Redesigning a minibinder for ribonuclease H

The target is ribonuclease H from Agaricomycetes.

Target sequence: MIKLYGVSTMRHTTHPMDVYVDGACLNNGRKNARAGSGAYWGPGCARNVSVRVPGAQTNNRAEVFAVLCVLRNESPQKPLHVYSDSEYVMESLITRGPQNAARGWDVTNGDLLRDAASLLRRRPAPVTFIQVKGHIGLKPHDMADSLAKDGALLPDAPHYAPLTDQSCLCSFRSRASA

Starting binder: LTPKQKKDLEEGEREARRKFKEIAKNAKGKSKKELLKEVKDVLNSMAEELKKKGIKVYPASPSEYFRWAGLVFQ

The two are predicted to dock like this:
Amino acid sequence: MIKLYGVSTMRHTTHPMDVYVDGACLNNGRKNARAGSGAYWGPGCARNVSVRVPGAQTNNRAEVFAVLCVLRNESPQKPLHVYSDSEYVMESLITRGPQNAARGWDVTNGDLLRDAASLLRRRPAPVTFIQVKGHIGLKPHDMADSLAKDGALLPDAPHYAPLTDQSCLCSFRSRASA
Amino acid sequence: LTPKQKKDLEEGEREARRKFKEIAKNAKGKSKKELLKEVKDVLNSMAEELKKKGIKVYPASPSEYFRWAGLVFQ
Repeated sequence: MIKLYGVSTMRHTTHPMDVYVDGACLNNGRKNARAGSGAYWGPGCARNVSVRVPGAQTNNRAEVFAVLCVLRNESPQKPLHVYSDSEYVMESLITRGPQNAARGWDVTNGDLLRDAASLLRRRPAPVTFIQVKGHIGLKPHDMADSLAKDGALLPDAPHYAPLTDQSCLCSFRSRASA
Repeated sequence: LTPKQKKDLEEGEREARRKFKEIAKNAKGKSKKELLKEVKDVLNSMAEELKKKGIKVYPASPSEYFRWAGLVFQ
């Protein structure tokens, strides 16, 4: 029996959901940097994301965390078009994903990248990342940018809880699984 | 995306889905590895054709997923 990533068993008549992501980092590269992640499905959508980035306050981490939030907030049965201006995220997660995984995710933002990859693996529906140019004035991407900037203004970033910890898996599994 | 780019994206994805259905129909007698390579090749071809039309896409391809898990199906 052949059950490939959304090939024969996908709810194939479902149109992909368009979601726009962006990261923002105020004072990027400085001690007082503040990073936020934004994700935009549409006006007033409850799934829209505006959050403070956990851990290191960098723009690249904000971009990865935005994608991770999308994968958590949308049904795994729903095909996704994720629009991002971050070549870093798409290269790190998709293009170099196998290489990074072979290193045990011992790369910058590997904690988030590992969890995003794990969620991608578990989705029955396809996810396609589409590169957009951030300075072109694409209105839904501008909304994601605003959500990210608002997230950067939120108080203290929470500690990031890896998926294994969030699932309350057995305690002897102390390392995050790859 | 411009209206033309969105149409091109949708057409590219439709063609990829058609090719996936053909792979599934012709799957008898093929190994899991052969089938996954065919799927990967379809996705890579779609990405390359869309790139020629000015649309850069990154399908979350099976190759990354299978390398990490060591699992092809089930």

All structures and binding changes here are computed from modelled interfaces, and none is measured.

1. What happens with glutamate in place of the binder's Leu1 and tyrosine in place of Glu13? Leu1 rests against the target's Tyr83 and Ile130, while Glu13, in the first helix, hydrogen-bonds to its His81. Prediction: the variant is a poorer predicted binder, so the starting design remains the reference, the best so far. Its placement on the target is too uncertain to read contacts from.

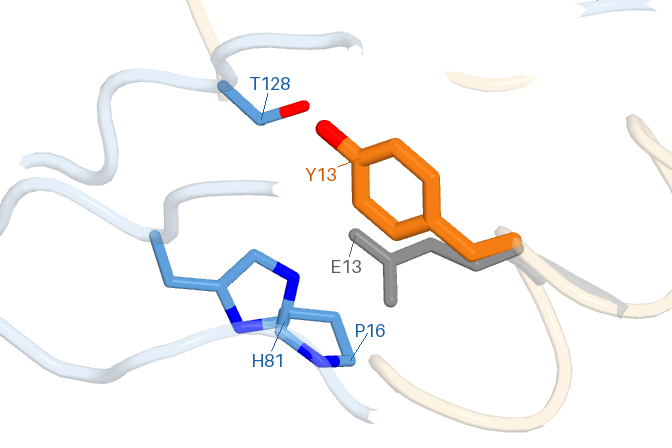
Tyrosine in place of Glu13, overlaid on the starting pose near the target's Pro16, His81 and Thr128, with old side chain gray, new orange and target blue. Dashes in these pictures mark polar contacts in a single prediction; only those that persist from model to model count as bonds in the text.

2. What about phenylalanine in place of Lys6 and isoleucine in place of Val57? Lys6, in the first helix, has no lasting contact, and Val57, on the binder's strand, touches the target's Thr128. Prediction: the pair is predicted to boost binding and becomes the reference. The binder shifts, Phe6 meets the target's Tyr83, and Ile57 adds its Ile130. Either may help by burying nonpolar surface.

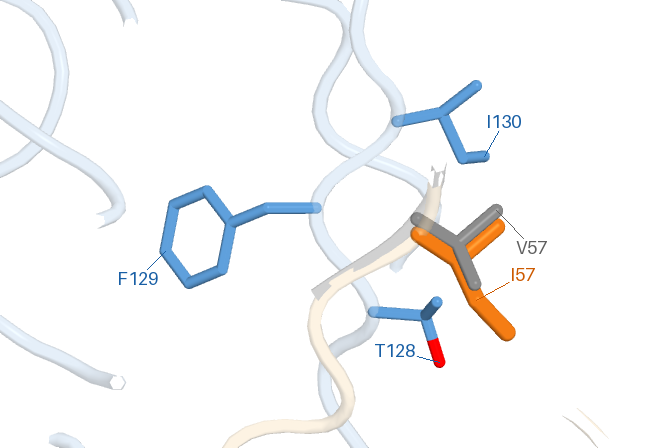
Isoleucine in place of Val57, beside the target's Thr128, Phe129 and Ile130.

3. How does the binder fare with arginine in place of Lys7 and glutamine in place of both Lys37 and Ala60? Only Ala60, in a loop, engages the target, touching Leu120 and Val127 and bonding backbone to backbone with the latter. Prediction: modelled binding is about the same, and the reference stands. Gln60 hydrogen-bonds to both residues' backbones in a shifted pose, without evident benefit.

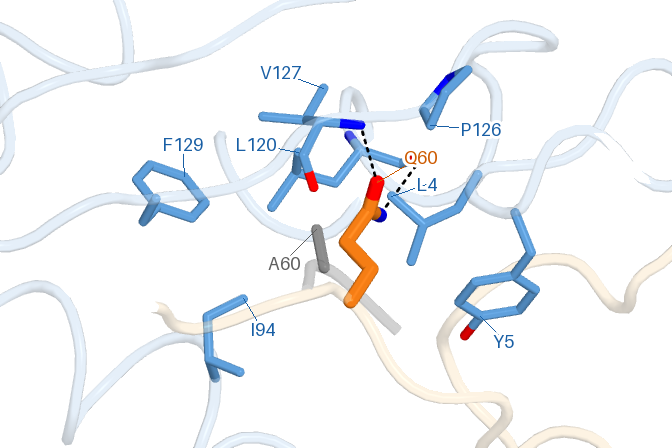
Glutamine in place of Ala60, with target residues including Leu120 and Val127.

4. Next, what of tryptophan in place of Phe20 and leucine in place of Ile55? Phe20, in the first helix, now has no steady partner, and loop residue Ile55 grazes the target's Ile130. Prediction: the modelled interaction gets weaker, and both are dropped. The binder moves, bringing Trp20 and Arg17 onto the target's Met10, while Leu55 still only grazes Ile130. These contacts leave the loss unexplained.

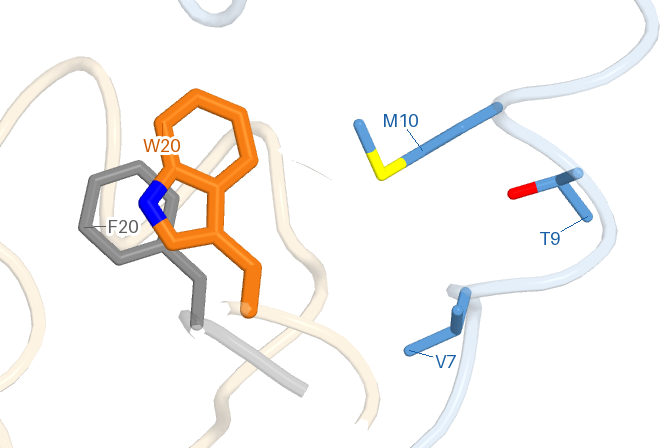
Tryptophan in place of Phe20, near the target's Val7, Thr9 and Met10.

5. What follows from isoleucine in place of Leu1 and tyrosine in place of Ile57? Both current residues touch the target's Ile130, and Ile57 also touches its Thr128. Prediction: a loss in computed binding leaves the reference as it is. Ile1 reaches the target's Tyr83, Val132 and His141, but Tyr57 keeps only Thr128. Phe6 leaves the target's Tyr83, and Tyr58 loses its hydrogen bond to the target's Glu91. The bulky ring may push the strand out of position.

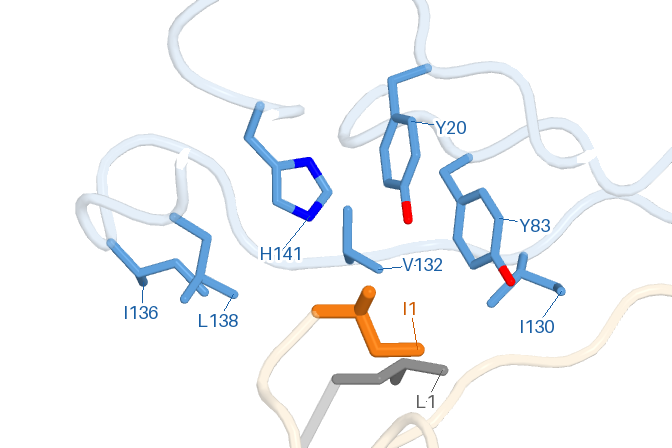
Isoleucine in place of Leu1, with target residues including Tyr83, Val132 and His141.

6. Suppose aspartate goes in place of Glu49, glutamine in place of Ala60 and methionine in place of Phe66? Glu49 has no stable contact, Ala60 sits against the target's Leu120 and Val127, and Phe66 brushes its Arg121. Prediction: this combination is a better predicted binder and becomes the reference. As the pose adjusts, Gln60 bonds to the Leu120 and Val127 backbones, and the binder's Arg17 and Trp68 gain contacts. Asp49 and Met66 hold no target residue. Since Gln60 brought no gain in variant 3, the credit cannot be assigned.

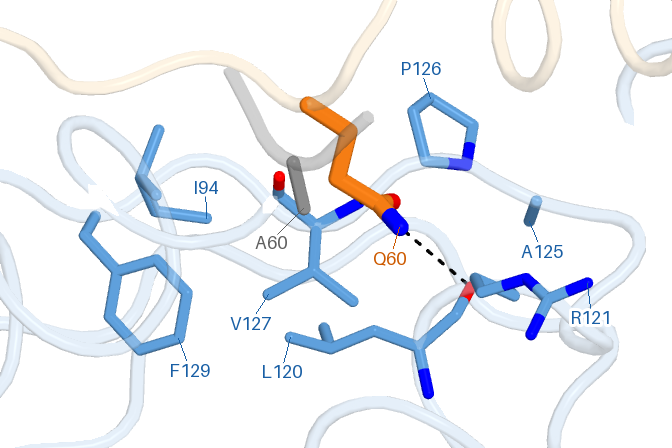
Glutamine in place of Ala60, among target residues including Leu120, Pro126 and Val127.

7. What about tryptophan in place of Tyr58, glycine in place of Gln60 and proline in place of Gly70? Strand residue Tyr58 lies on the target's Met90 and Ile94 and hydrogen-bonds to its Glu91 and Phe129 backbone. Gln60 has its bonds to the target's backbone, and Gly70 skims the target. Prediction: computed binding holds level, and none is kept. Trp58 covers more surface and trades Glu91 for the target's Thr95, Gly60 retains only a backbone bond to Val127, and Pro70 meets the target's Gly6. Gains and losses may cancel.

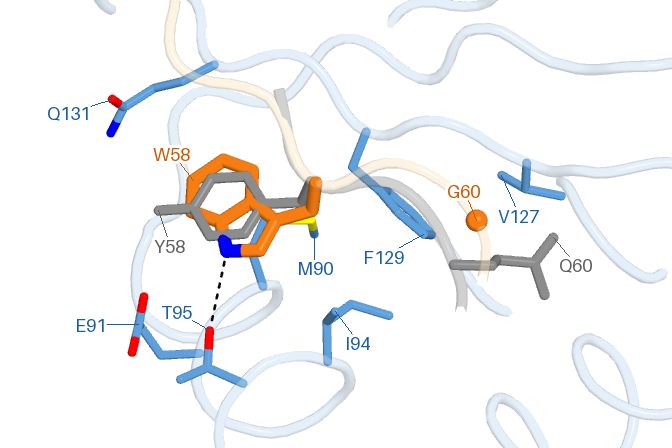
Tryptophan in place of Tyr58 and glycine in place of Gln60, with target residues including Glu91, Thr95 and Val127.

8. What does isoleucine in place of Glu64 do? This third-helix glutamate only brushes the target's Leu120 and Arg121. Prediction: a large predicted gain makes this variant the reference. Ile64 nestles against the target's Arg121 and Pro126, and the binder's Trp68 gains backbone bonds to the target's Thr9 and Met10. Despite the nearby positive charge, the site apparently prefers a nonpolar group, which can lie along arginine's carbon chain and proline's ring.

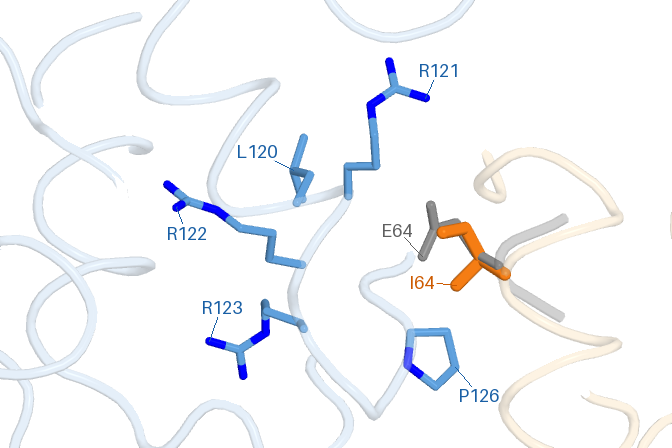
Isoleucine in place of Glu64, with target residues including Arg121 and Pro126.

9. How about alanine in place of Ser45, leucine in place of Pro59 and histidine in place of Val72? Ser45 has no regular partner, Pro59 grazes the target's Ile94 and Thr128, and Val72 skims its Lys3 to Tyr5. Prediction: the modelled interaction is essentially unchanged, so the reference stays. His72 meets the target's Gly6, but Trp68 loses its bond to the target's Met10, perhaps an even exchange.

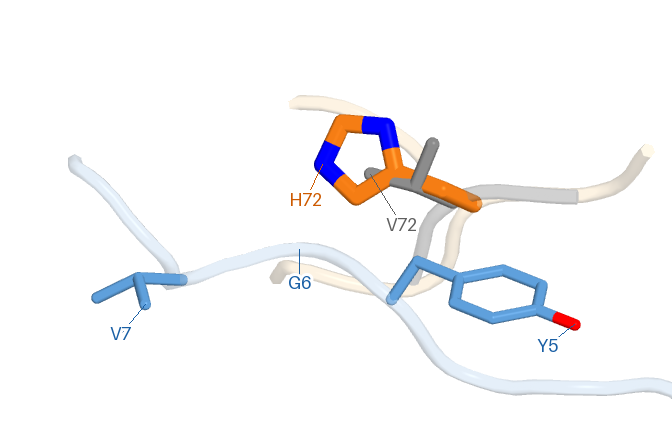
Histidine in place of Val72, beside the target's Tyr5, Gly6 and Val7.

10. What comes of glutamine in place of Lys4, leucine in place of Pro59 and valine in place of Ala69? Lys4 lacks a steady contact, Pro59 is marginal, and Ala69, in the third helix, brushes the target's Ser8 and Met10. Prediction: no real change in computed binding, and nothing is adopted. Leu59 touches the target's Thr128, and Val69 engages Ser8 and Met10, but these contacts seem to add little.

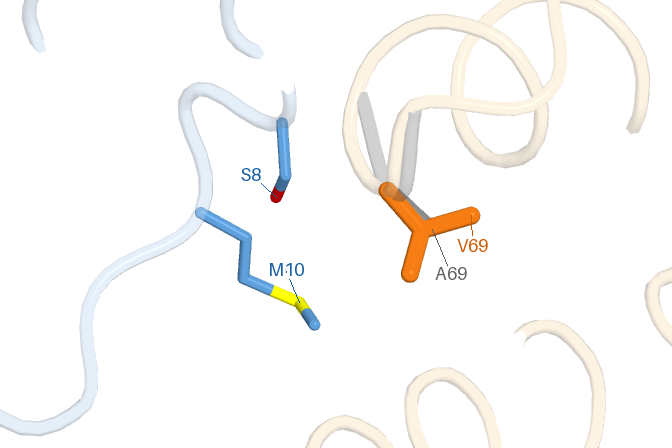
Valine in place of Ala69, near the target's Ser8 and Met10.

11. What happens with glutamine in place of Leu1, arginine in place of Glu13 and alanine in place of Lys21? Leu1 now only skims the target, Glu13 hydrogen-bonds to its His81, and Lys21 leans on its Met10. Prediction: the trio is predicted to diminish binding sharply and is discarded. Gln1 bonds to the target's Gln131 backbone, and Arg13 keeps His81 while adding a salt bridge to the target's Asp18. However, Ala21 misses Met10, and Phe6 and Leu9 lose their previous partners. Disturbed packing along the first helix may outweigh the new polar links.

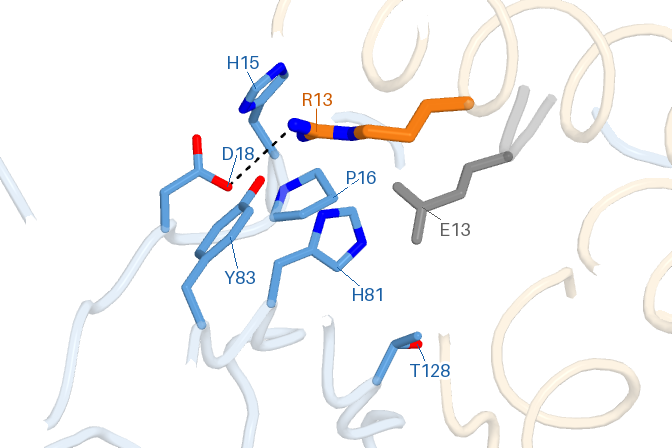
Arginine in place of Glu13, with target residues including Asp18 and His81.

12. What about glutamine in place of Lys19 with valine in place of Ala69? Lys19 holds no target residue, and Ala69 lightly touches the target's Ser8 and Met10. Prediction: modelled binding stays comparable, and the reference is retained. Val69 rests on Met10, while Gln19 remains unengaged.

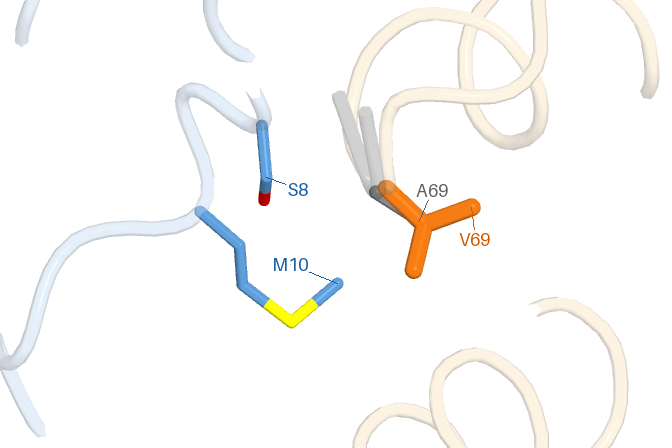
Valine in place of Ala69, alongside the target's Ser8 and Met10.

13. And valine in place of Ala69 alone, where alanine just reaches the target's Ser8 and Met10? Prediction: again there is no appreciable computed change, and alanine stays. Valine's contact with Met10 appears dispensable.

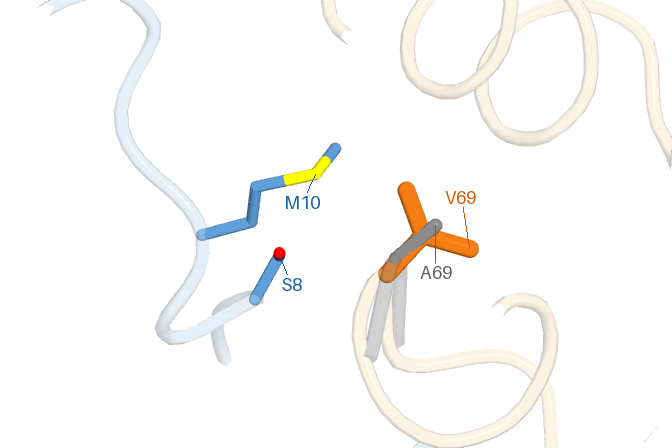
The single substitution of valine in place of Ala69, by the target's Ser8 and Met10.

14. How do asparagine in place of Arg14, phenylalanine in place of Gln60 and tyrosine in place of Arg67 fare? Arg14 has no lasting contact. Gln60 hydrogen-bonds to the target's backbone at Leu120 and Val127, as third-helix Arg67 does at Arg121 and Arg123. Prediction: the modelled interaction gets much weaker, and the variant is set aside. Phe60 packs against the target's Ile94, Leu120 and Arg121, but keeps only the Val127 bond, and Tyr67 makes just glancing contact. The lost hydrogen bonds and shifted pose are plausible causes.

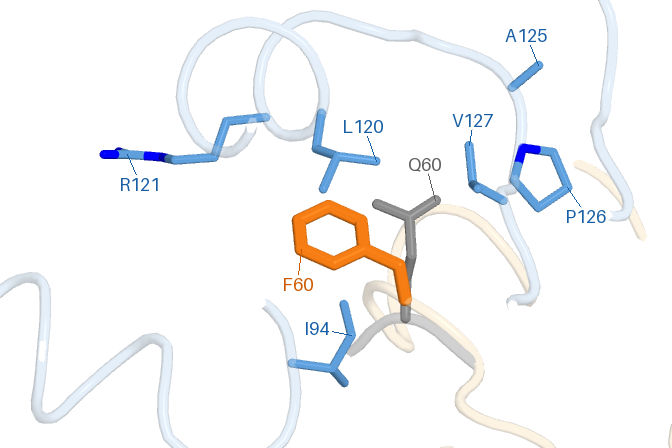
Phenylalanine in place of Gln60, with target residues including Ile94, Leu120 and Arg121.

15. What of alanine in place of Gly12 and glutamine in place of Glu34, helix positions without steady target contacts? Prediction: computed binding is much as before, and neither is carried forward. Both remain off the interface, although Trp68 loses its bond to the target's Met10.

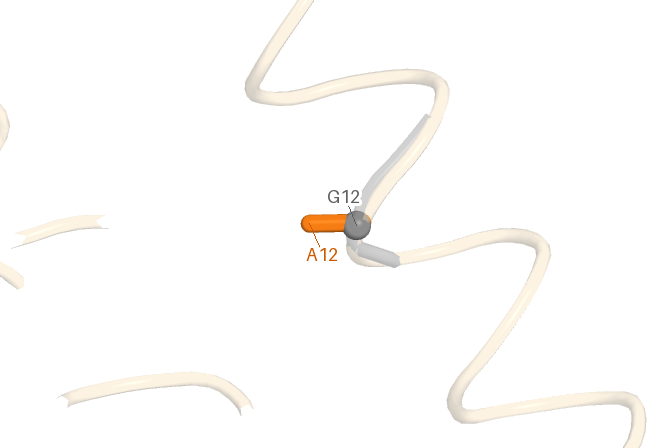
Alanine in place of Gly12, with no target residue close enough to draw.

16. What does phenylalanine in place of Trp68 do? This third-helix tryptophan packs against the target's Thr9, Met10, Ala125 and Pro126, and forms backbone hydrogen bonds with its Ser8 to Met10. Prediction: a predicted loss, so tryptophan stays. Phe68 keeps Ala125 and Pro126 and adds the target's Pro79, but releases Ser8 to Met10. Phe20 and Lys21 also leave Met10. The larger ring probably helps hold that target loop against the binder.

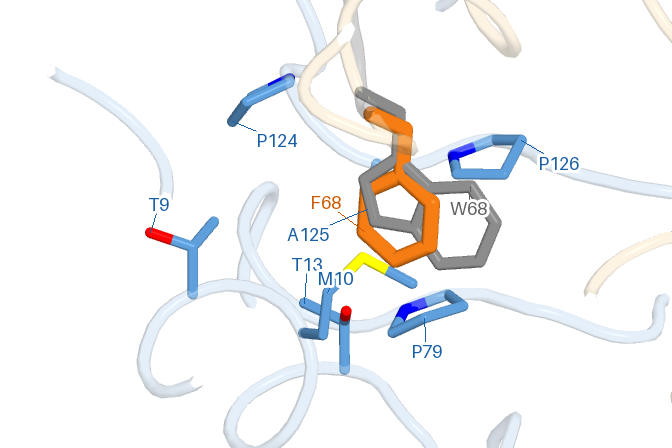
Phenylalanine in place of Trp68, with target residues including Met10, Pro79 and Pro126.

17. What follows from threonine in place of Ile57, isoleucine in place of Gln60 and glutamine in place of Arg67? Ile57 touches the target's Thr128, while Gln60 and Arg67 hydrogen-bond to the target's backbone. Prediction: this is a far poorer predicted binder and is not kept. Thr57 retains Thr128, and Ile60 gains nonpolar contacts but loses the Leu120 bond. Gln67 disengages, and Ile64 slips off the target's Pro126. As in variant 14, positions 60 and 67 change together, so their effects cannot be separated.

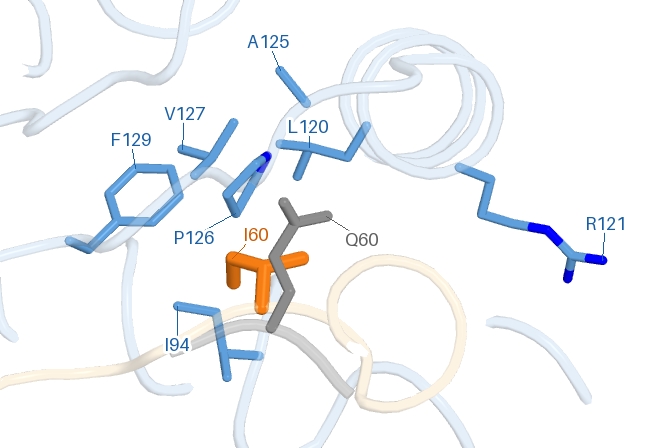
Isoleucine in place of Gln60, with target residues including Ile94, Leu120 and Phe129.

The best design is variant 8, a far better predicted binder than the start. It carries Phe6, Asp49, Ile57, Gln60, Ile64 and Met66.

Final binder: LTPKQFKDLEEGEREARRKFKEIAKNAKGKSKKELLKEVKDVLNSMAEDLKKKGIKIYPQSPSIYMRWAGLVFQ

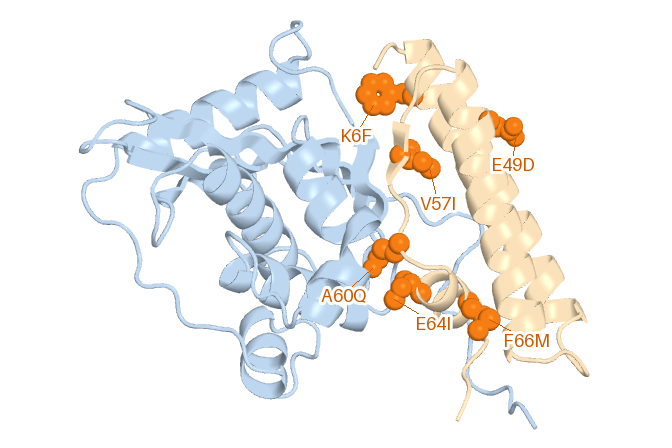
The final complex, with target pale blue, binder pale orange and side chains that differ from the start as orange spheres.

For this target, the predictions most clearly favor nonpolar isoleucine at binder position 64, against the target's Arg121 and Pro126, and tryptophan at 68, bridging its Met10 loop and Pro126. The binder's strand pairs with the target's Phe129 and Gln131, using Lys56 for a salt bridge to Glu87, a branched nonpolar residue at 57, and an aromatic at 58 over Met90 and Ile94. In the first helix, the favored design sets Phe6 against the target's Tyr83, Leu9 and Glu13 against His81, and Arg17, Phe20 and Lys21 around Met10.

The predictions argue against shrinking Trp68 and, less directly, against combining a large nonpolar residue at 60 with the loss of Arg67, which removes hydrogen bonds to the target's backbone. Variants replacing Leu1, Glu13 or Ile57 also lose predicted binding, though always alongside other substitutions. Extra contact alone, as with Val69, brings no predicted reward.